# Nanobody substitutions against the Enterococcus HigA antitoxin

The target is a HigA family addiction module antitoxin from Enterococcus.

Target sequence: MANKNGYDIEMSYVVAPGETLKEVAEELGLSHKDLAERLGITPKTISKIVNGTAPITPETALKLERVLGISSNFWNQLELNYRENLTEARVLQGTYSK

Starting nanobody, numbered sequentially along the chain: QWQLVESGGGLVQAGGSLRLSCTASGFTISNRIMGWYRQTAGNEREWVAFILSSGRTTYADSVKGRFTISRDNAKNTVYLQMNSLKPEDTAVYYCATQRKDPDDPDGVRRYWGQGTPVTVSS

Predicted starting complex, target first:
Amino acid sequence: MANKNGYDIEMSYVVAPGETLKEVAEELGLSHKDLAERLGITPKTISKIVNGTAPITPETALKLERVLGISSNFWNQLELNYRENLTEARVLQGTYSK
Amino acid sequence: QWQLVESGGGLVQAGGSLRLSCTASGFTISNRIMGWYRQTAGNEREWVAFILSSGRTTYADSVKGRFTISRDNAKNTVYLQMNSLKPEDTAVYYCATQRKDPDDPDGVRRYWGQGTPVTVSS
Repeated sequence: MANKNGYDIEMSYVVAPGETLKEVAEELGLSHKDLAERLGITPKTISKIVNGTAPITPETALKLERVLGISSNFWNQLELNYRENLTEARVLQGTYSK
Repeated sequence: QWQLVESGGGLVQAGGSLRLSCTASGFTISNRIMGWYRQTAGNEREWVAFILSSGRTTYADSVKGRFTISRDNAKNTVYLQMNSLKPEDTAVYYCATQRKDPDDPDGVRRYWGQGTPVTVSS
């Protein structure tokens, strides 16, 4: 099946919300342990979020707003975008080109 | 001392465009998350967009596809390009950032500009 756009289609990179949380924490000088203590959740839960195996729940987004001063709506939007991007990546991956 | 100064607001007809600017002084924006919020009378400030130090951007659902945040590190300035403006975009727009609070090891200090008012008429 030929590529109709005249160039190769590359698989999209899908960034989990936890990668963004890690970036924010680094900018603010906060370790995963610091985050867990301030959020009142386990370090295991923080690790799961950062690794992309657990979502940032709406409850966690509110806690992040209190702890980091960054709107809960931002965190909730990251999750929405991730779910949408992941779905699009699965569709593109299922139609292999090359 | 850290300061943020917004500019570029004004009166525009629905469907029009404005470009907001936020110039920082006292610190360099290049390694920081920068953002825009907006506020209507009687309401809390609402997050609009962030640009991360990596360059990744995220938008509130209400502005996605219409607004674009960008930065120019050489000018120490963040922009918000607002297209296809609607009357509900009417608000005072604020540029914001945050840092680890030097006086509270467990705290974060947020900085705001004075804001730039935007009015979108129907």

The structures here are computed, so every effect on binding is a prediction rather than a measurement.

## 1. V108I

V108I leaves predicted affinity about the same. In the binder's CDR3, Val108 rests against target Leu68, and the larger isoleucine also reaches target Leu28. The added hydrophobic contact brings no clear benefit here, so the starting sequence remains the working design.

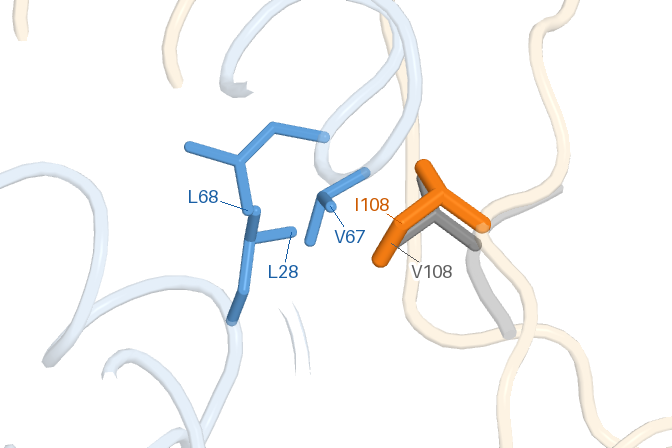
V108I, with the old side chain in gray, the new one in orange, and target Leu28, Val67 and Leu68 in blue. Here and below, any dashes link polar atoms that lie close in one sampled model; some don't hold up in repeat predictions, and the text doesn't count them.

## 2. L52G/Y59F

L52G/Y59F is expected to reduce affinity sharply. In CDR2, Leu52 lies against target Thr20 and Glu23, while Tyr59 only grazes target Gln77. The candidate cannot be placed reliably on the target, so its contacts are unknown. Losing the leucine side chain seems the likelier cause, although the two substitutions are not separated.

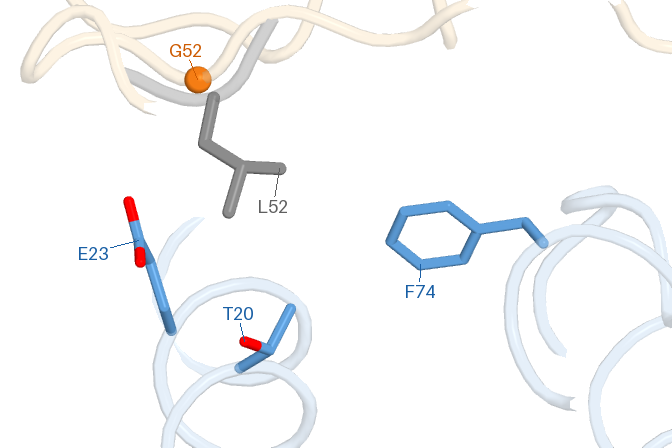
L52G, overlaid on the working design's pose, beside target Thr20, Glu23 and Phe74.

## 3. K100S

With K100S, predicted affinity is much lower. Lys100 in CDR3 sits near target Arg38, so removing its positive charge might look helpful, yet the serine candidate has no dependable binding arrangement. The contacts do not explain this, though side-chain length may matter more than the repulsion.

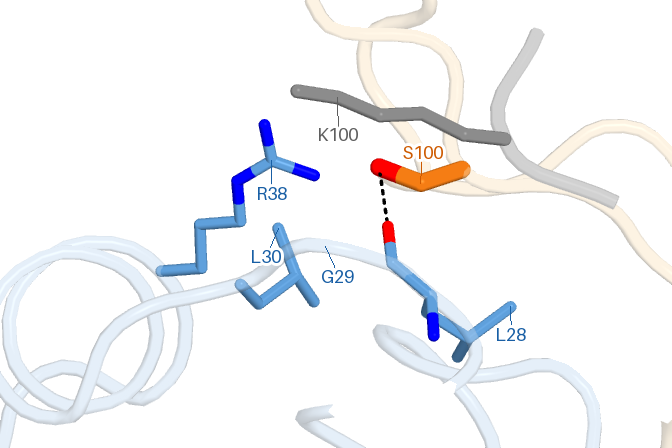
K100S near target Leu28, Gly29, Leu30 and Arg38.

## 4. S53G/R99K

Predicted affinity falls steeply with S53G/R99K. Ser53 in CDR2 hydrogen-bonds to target Glu23, and Arg99 in CDR3 makes only marginal contact with target Leu28. The modeled complex is too uncertain to show what replaces these contacts, and this candidate alone cannot assign the loss to either substitution.

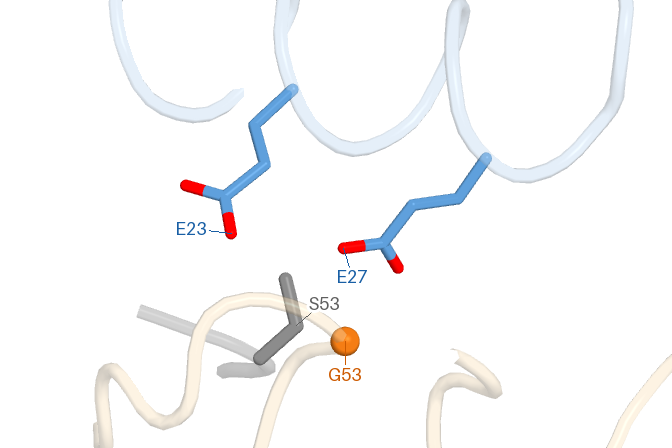
S53G with target Glu23 and Glu27.

## 5. D106G

D106G is expected to reduce affinity. Asp106 in CDR3 holds target Arg38 through a salt bridge and a backbone hydrogen bond, whereas glycine merely brushes target Leu30, Arg38 and Val67. Binder Asp104 picks up a salt bridge to Arg38 and binder Lys100 no longer sits near that charge, but this apparently falls short of compensating. Binder Thr58 also loses its packing against target Gln77 and Leu78.

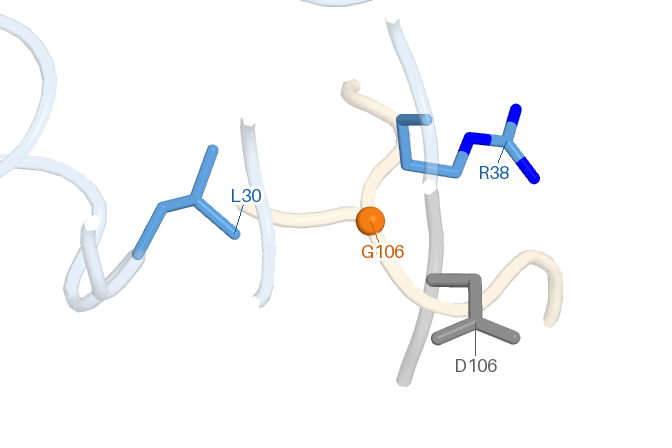
D106G beside target Leu30 and Arg38.

## 6. L52E

L52E gives much lower predicted affinity, and no trustworthy complex emerges. The substitution puts a carboxylate where the binder's leucine lies against target Thr20 and Glu23. A reasonable inference is that it trades nonpolar packing for repulsion between two acids.

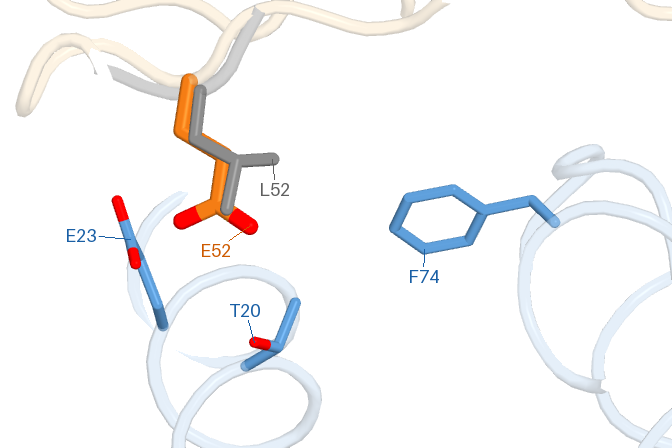
L52E, superimposed on the working design's pose, with target Thr20, Glu23 and Phe74.

## 7. S54N

A large drop in predicted affinity follows S54N. Ser54 in CDR2 hydrogen-bonds to target Glu23 through both backbone and side chain. Asparagine can also donate hydrogen bonds, but its larger amide may not fit the same geometry. With no reliable placement for this candidate, that explanation is tentative.

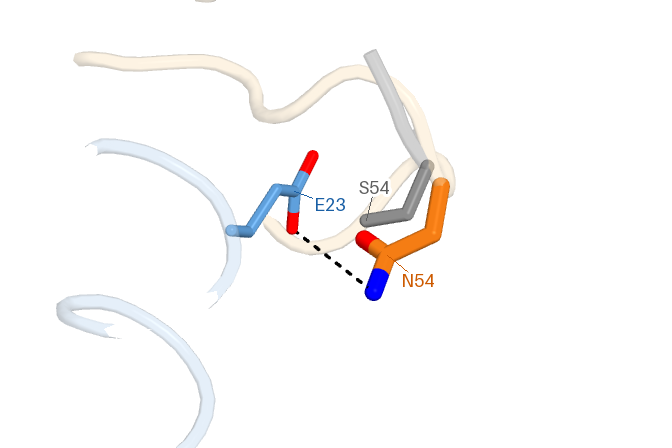
S54N next to target Glu23.

## 8. R32K/K100R/V108I

R32K/K100R/V108I is expected to enhance affinity, and it becomes the working design. Binder Arg100 is still near target Arg38, but unlike the lysine it hydrogen-bonds to the backbone of target Leu28 and Gly29 and lies against Leu28 and Leu30. Binder Ile108 adds target Leu28 to its Leu68 contact, while position 32 in CDR1 only skims target Glu27 before and after.

Arginine's guanidinium group is well suited to bridging backbone carbonyls. That offers a plausible source of the gain, but the three substitutions may act together.

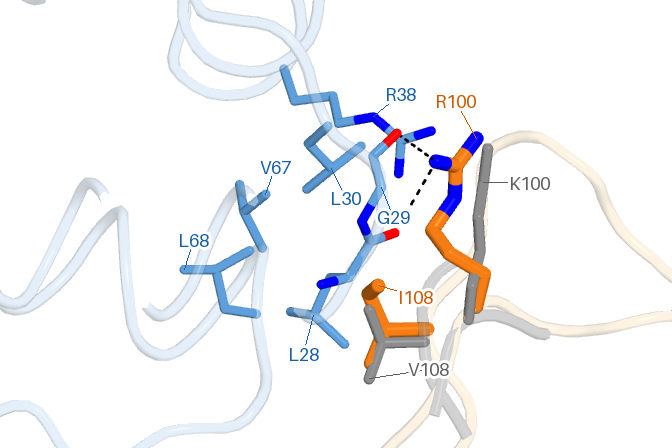
K100R and V108I among target Leu28, Gly29, Leu30, Arg38 and Leu68.

## 9. N31H

Predicted affinity is essentially unchanged by N31H. Either residue at this CDR1 position hardly reaches target Glu27, which fits a peripheral role. Neighboring binder Lys32 gains a salt bridge to Glu27 without evident benefit, and the working design keeps Asn31.

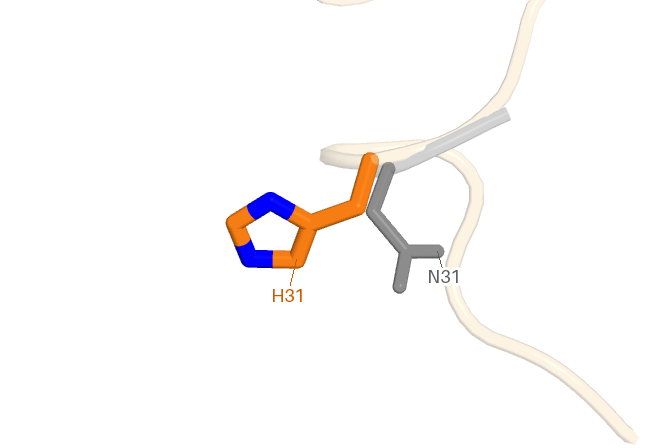
N31H, with no target residue close enough to be drawn.

## 10. S53G

On its own, S53G gives higher predicted affinity and is carried forward. The serine's hydrogen bond to target Glu23 gives way to one from the glycine backbone. Glycine's flexibility may help CDR2 settle around that carboxylate. The loss in candidate 4 therefore probably reflects R99K or the different surrounding sequence.

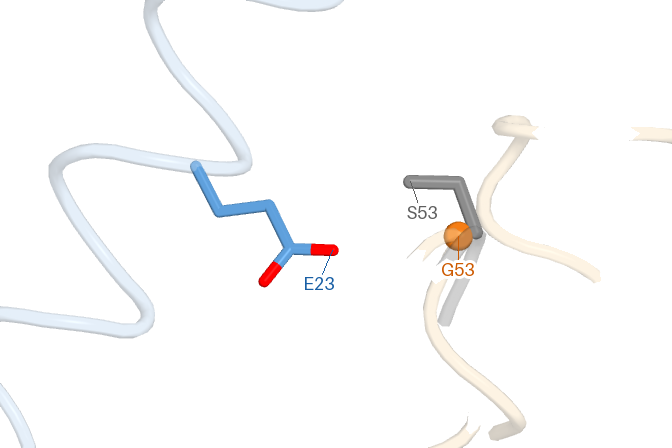
S53G alongside target Glu23.

## 11. I108V

I108V is expected to reduce affinity greatly, so Ile108 stays. Valine keeps the contact with target Leu68 but no longer reaches Leu28. Elsewhere, binder Lys64 loses a salt bridge to target Glu84, and binder Asp61 gains a hydrogen bond to target Gln77.

The opposite exchange makes little difference in candidate 1. The value of spanning both leucines thus seems to depend on the rest of the binder, perhaps on Arg100, which also engages target Leu28.

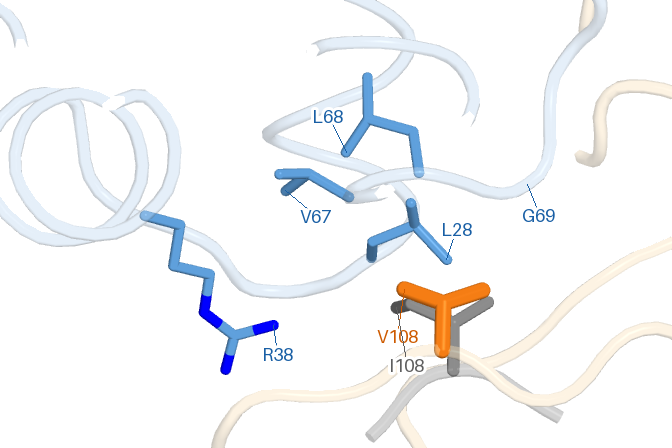
I108V with target Leu28, Val67, Leu68 and Gly69.

## 12. D106E/R110T

Predicted affinity is higher with D106E/R110T, and both CDR3 substitutions join the working design. Glu106 preserves the salt bridge and backbone hydrogen bond to target Arg38, though it comes near the like charge of target Asp34. Thr110 gives up the arginine's packing and hydrogen bond at target Gly69, retaining only a light touch on Leu68 and Gly69. The salt bridge from binder Lys64 to target Glu84 also disappears.

These changes look mostly like losses, so the contacts do not account for the gain, and neither substitution can take sole credit.

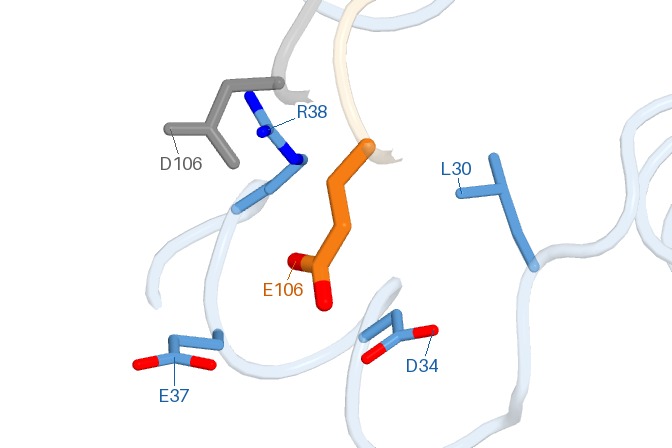
D106E near target Leu30, Asp34, Glu37 and Arg38.

## 13. E106H

E106H has little effect on predicted affinity, and Glu106 is retained. Histidine keeps the backbone hydrogen bond to target Arg38, while both the salt bridge and the unfavorable approach to target Asp34 vanish. Those effects may cancel. Together with the glycine candidate, this suggests that the backbone bond matters more than a negative charge.

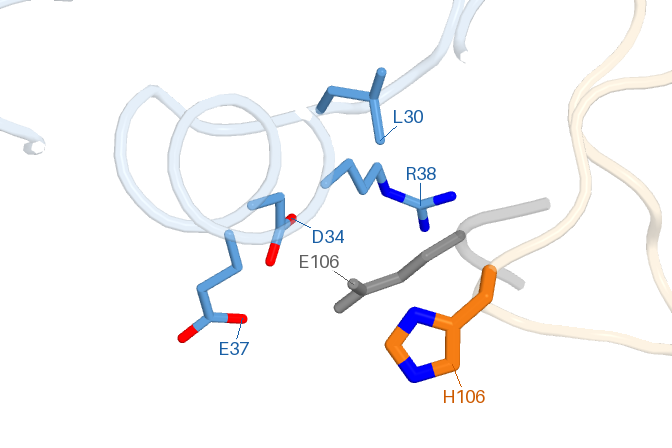
E106H beside target Leu30, Asp34, Glu37 and Arg38.

## 14. Q98N/R100K

With Q98N/R100K, predicted affinity holds roughly level. In CDR3, Asn98 keeps the glutamine's contact with target Ile70 and adds a hydrogen bond to the backbone of target Leu68. Lys100 retains the bond to target Gly29, loses the one to Leu28, and sits near positively charged Arg38. A gain at one position may offset a loss at the other, and neither substitution is kept.

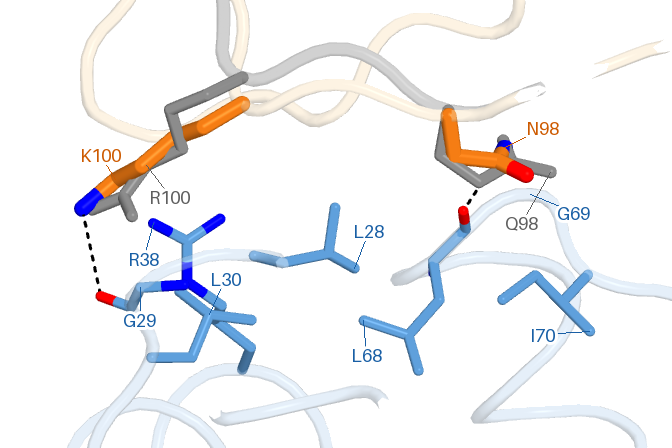
Q98N and R100K with target Leu28, Gly29, Arg38, Leu68 and Ile70.

## 15. L52D/E106R

L52D/E106R is expected to reduce affinity severely. Binder Asp52 replaces the leucine's packing with a negative charge beside target Glu23, and binder Ser54 loses its backbone bond to that residue. Binder Arg106 keeps the backbone bond to target Arg38 but turns a salt bridge into a pairing of like charges. Binder Ile33 also shifts its packing from target Glu27 to Val24.

Either repulsion could contribute, although the L52E result suggests that an acid at position 52 may be damaging enough by itself.

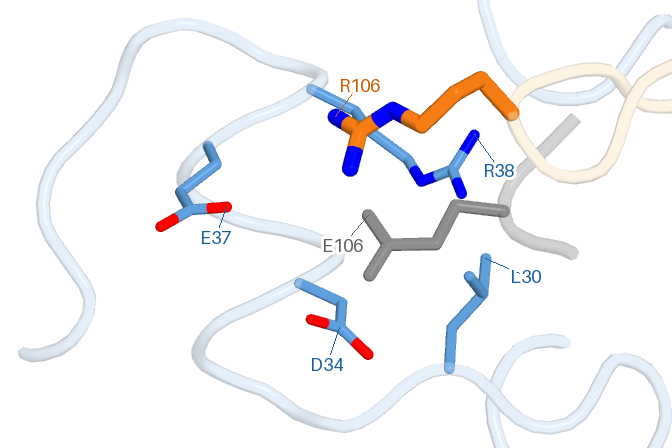
E106R near target Asp34, Glu37 and Arg38.

## 16. L52F/Q98W/E106D

Predicted affinity is lower for L52F/Q98W/E106D. Binder Phe52 contacts target Thr20 and Glu23 as leucine does. Binder Trp98 keeps target Ile70 and adds packing and a hydrogen bond at the backbone of target Gly69, while binder Asp106 holds target Arg38 only by the backbone bond.

In the framework, Tyr37 and Trp47 both lose contact with target Ser71, although Ile33 in CDR1 gains target Val24. The bulkier rings may nudge the framework out of position, but their effect cannot be separated from the lost salt bridge.

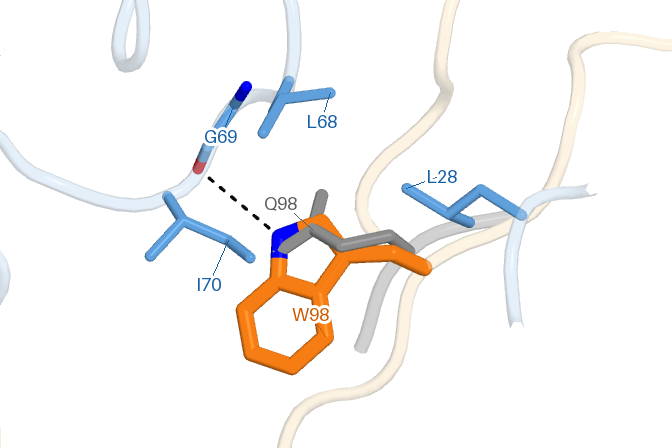
Q98W among target Leu28, Leu68, Gly69 and Ile70.

## 17. S54Y/T58S

S54Y/T58S gives far lower predicted affinity, leaving the working design as it is. In CDR2, Tyr54 leans against target Glu23 without the serine's hydrogen bonds. Ser58 lacks threonine's methyl group and keeps target Phe74 while losing Gln77 and Leu78. Binder Tyr37 also loses its hydrogen bond to target Ser71, and binder Glu106 its salt bridge to target Arg38. Both substitutions may contribute, and S54N likewise points to a need for a small residue at position 54.

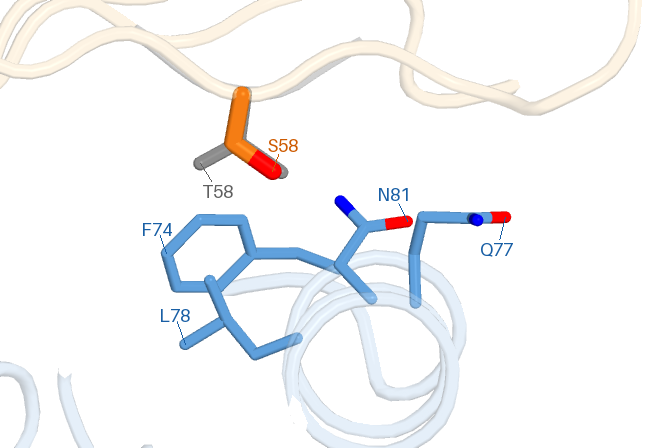
T58S with target Phe74, Gln77, Leu78 and Asn81.

## The best design and what the predictions favor

Candidate 12 is the best of the series. It carries R32K/S53G/K100R/D106E/V108I/R110T relative to the start, with much higher predicted affinity and a confidently modeled interface.

Final sequence: QWQLVESGGGLVQAGGSLRLSCTASGFTISNKIMGWYRQTAGNEREWVAFILGSGRTTYADSVKGRFTISRDNAKNTVYLQMNSLKPEDTAVYYCATQRRDPDDPEGIRTYWGQGTPVTVSS

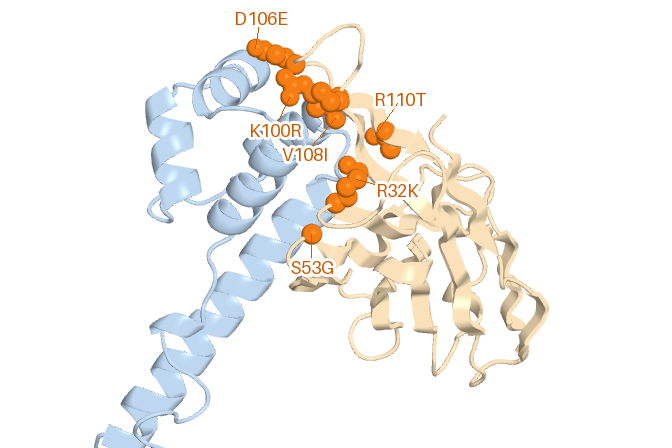
The whole final complex, with the target in pale blue, the binder in pale orange, and side chains that differ from the start as orange spheres.

Around target Thr20 and Glu23, the predictions favor a CDR2 with nonpolar Leu52, flexible Gly53 and small, hydrogen-bonding Ser54, alongside the salt bridge from Arg56. Binder Lys32 and Ile33 engage nearby target Glu27. Binder Trp47, Phe50 and Thr58 cover target Phe74, flanked by hydrogen bonds from binder Tyr37, Asp61 and Lys64. Support for these Glu27 and Phe74 regions comes mainly from modeled contacts, since none of those binder positions is varied alone.

In CDR3, the predictions favor a long hydrogen-bond donor at position 100 for the target backbone at Leu28 and Gly29, and isoleucine at 108 to span target Leu28 and Leu68. Position 106 does well with glutamate or histidine, both of which preserve the backbone bond to target Arg38.

The predictions disfavor acids at binder position 52, larger side chains at 54, serine at 100 and glycine at 106. They also suggest caution with added aromatic bulk at 52 and 98, and with assuming that a substitution that is neutral in one sequence stays neutral in another.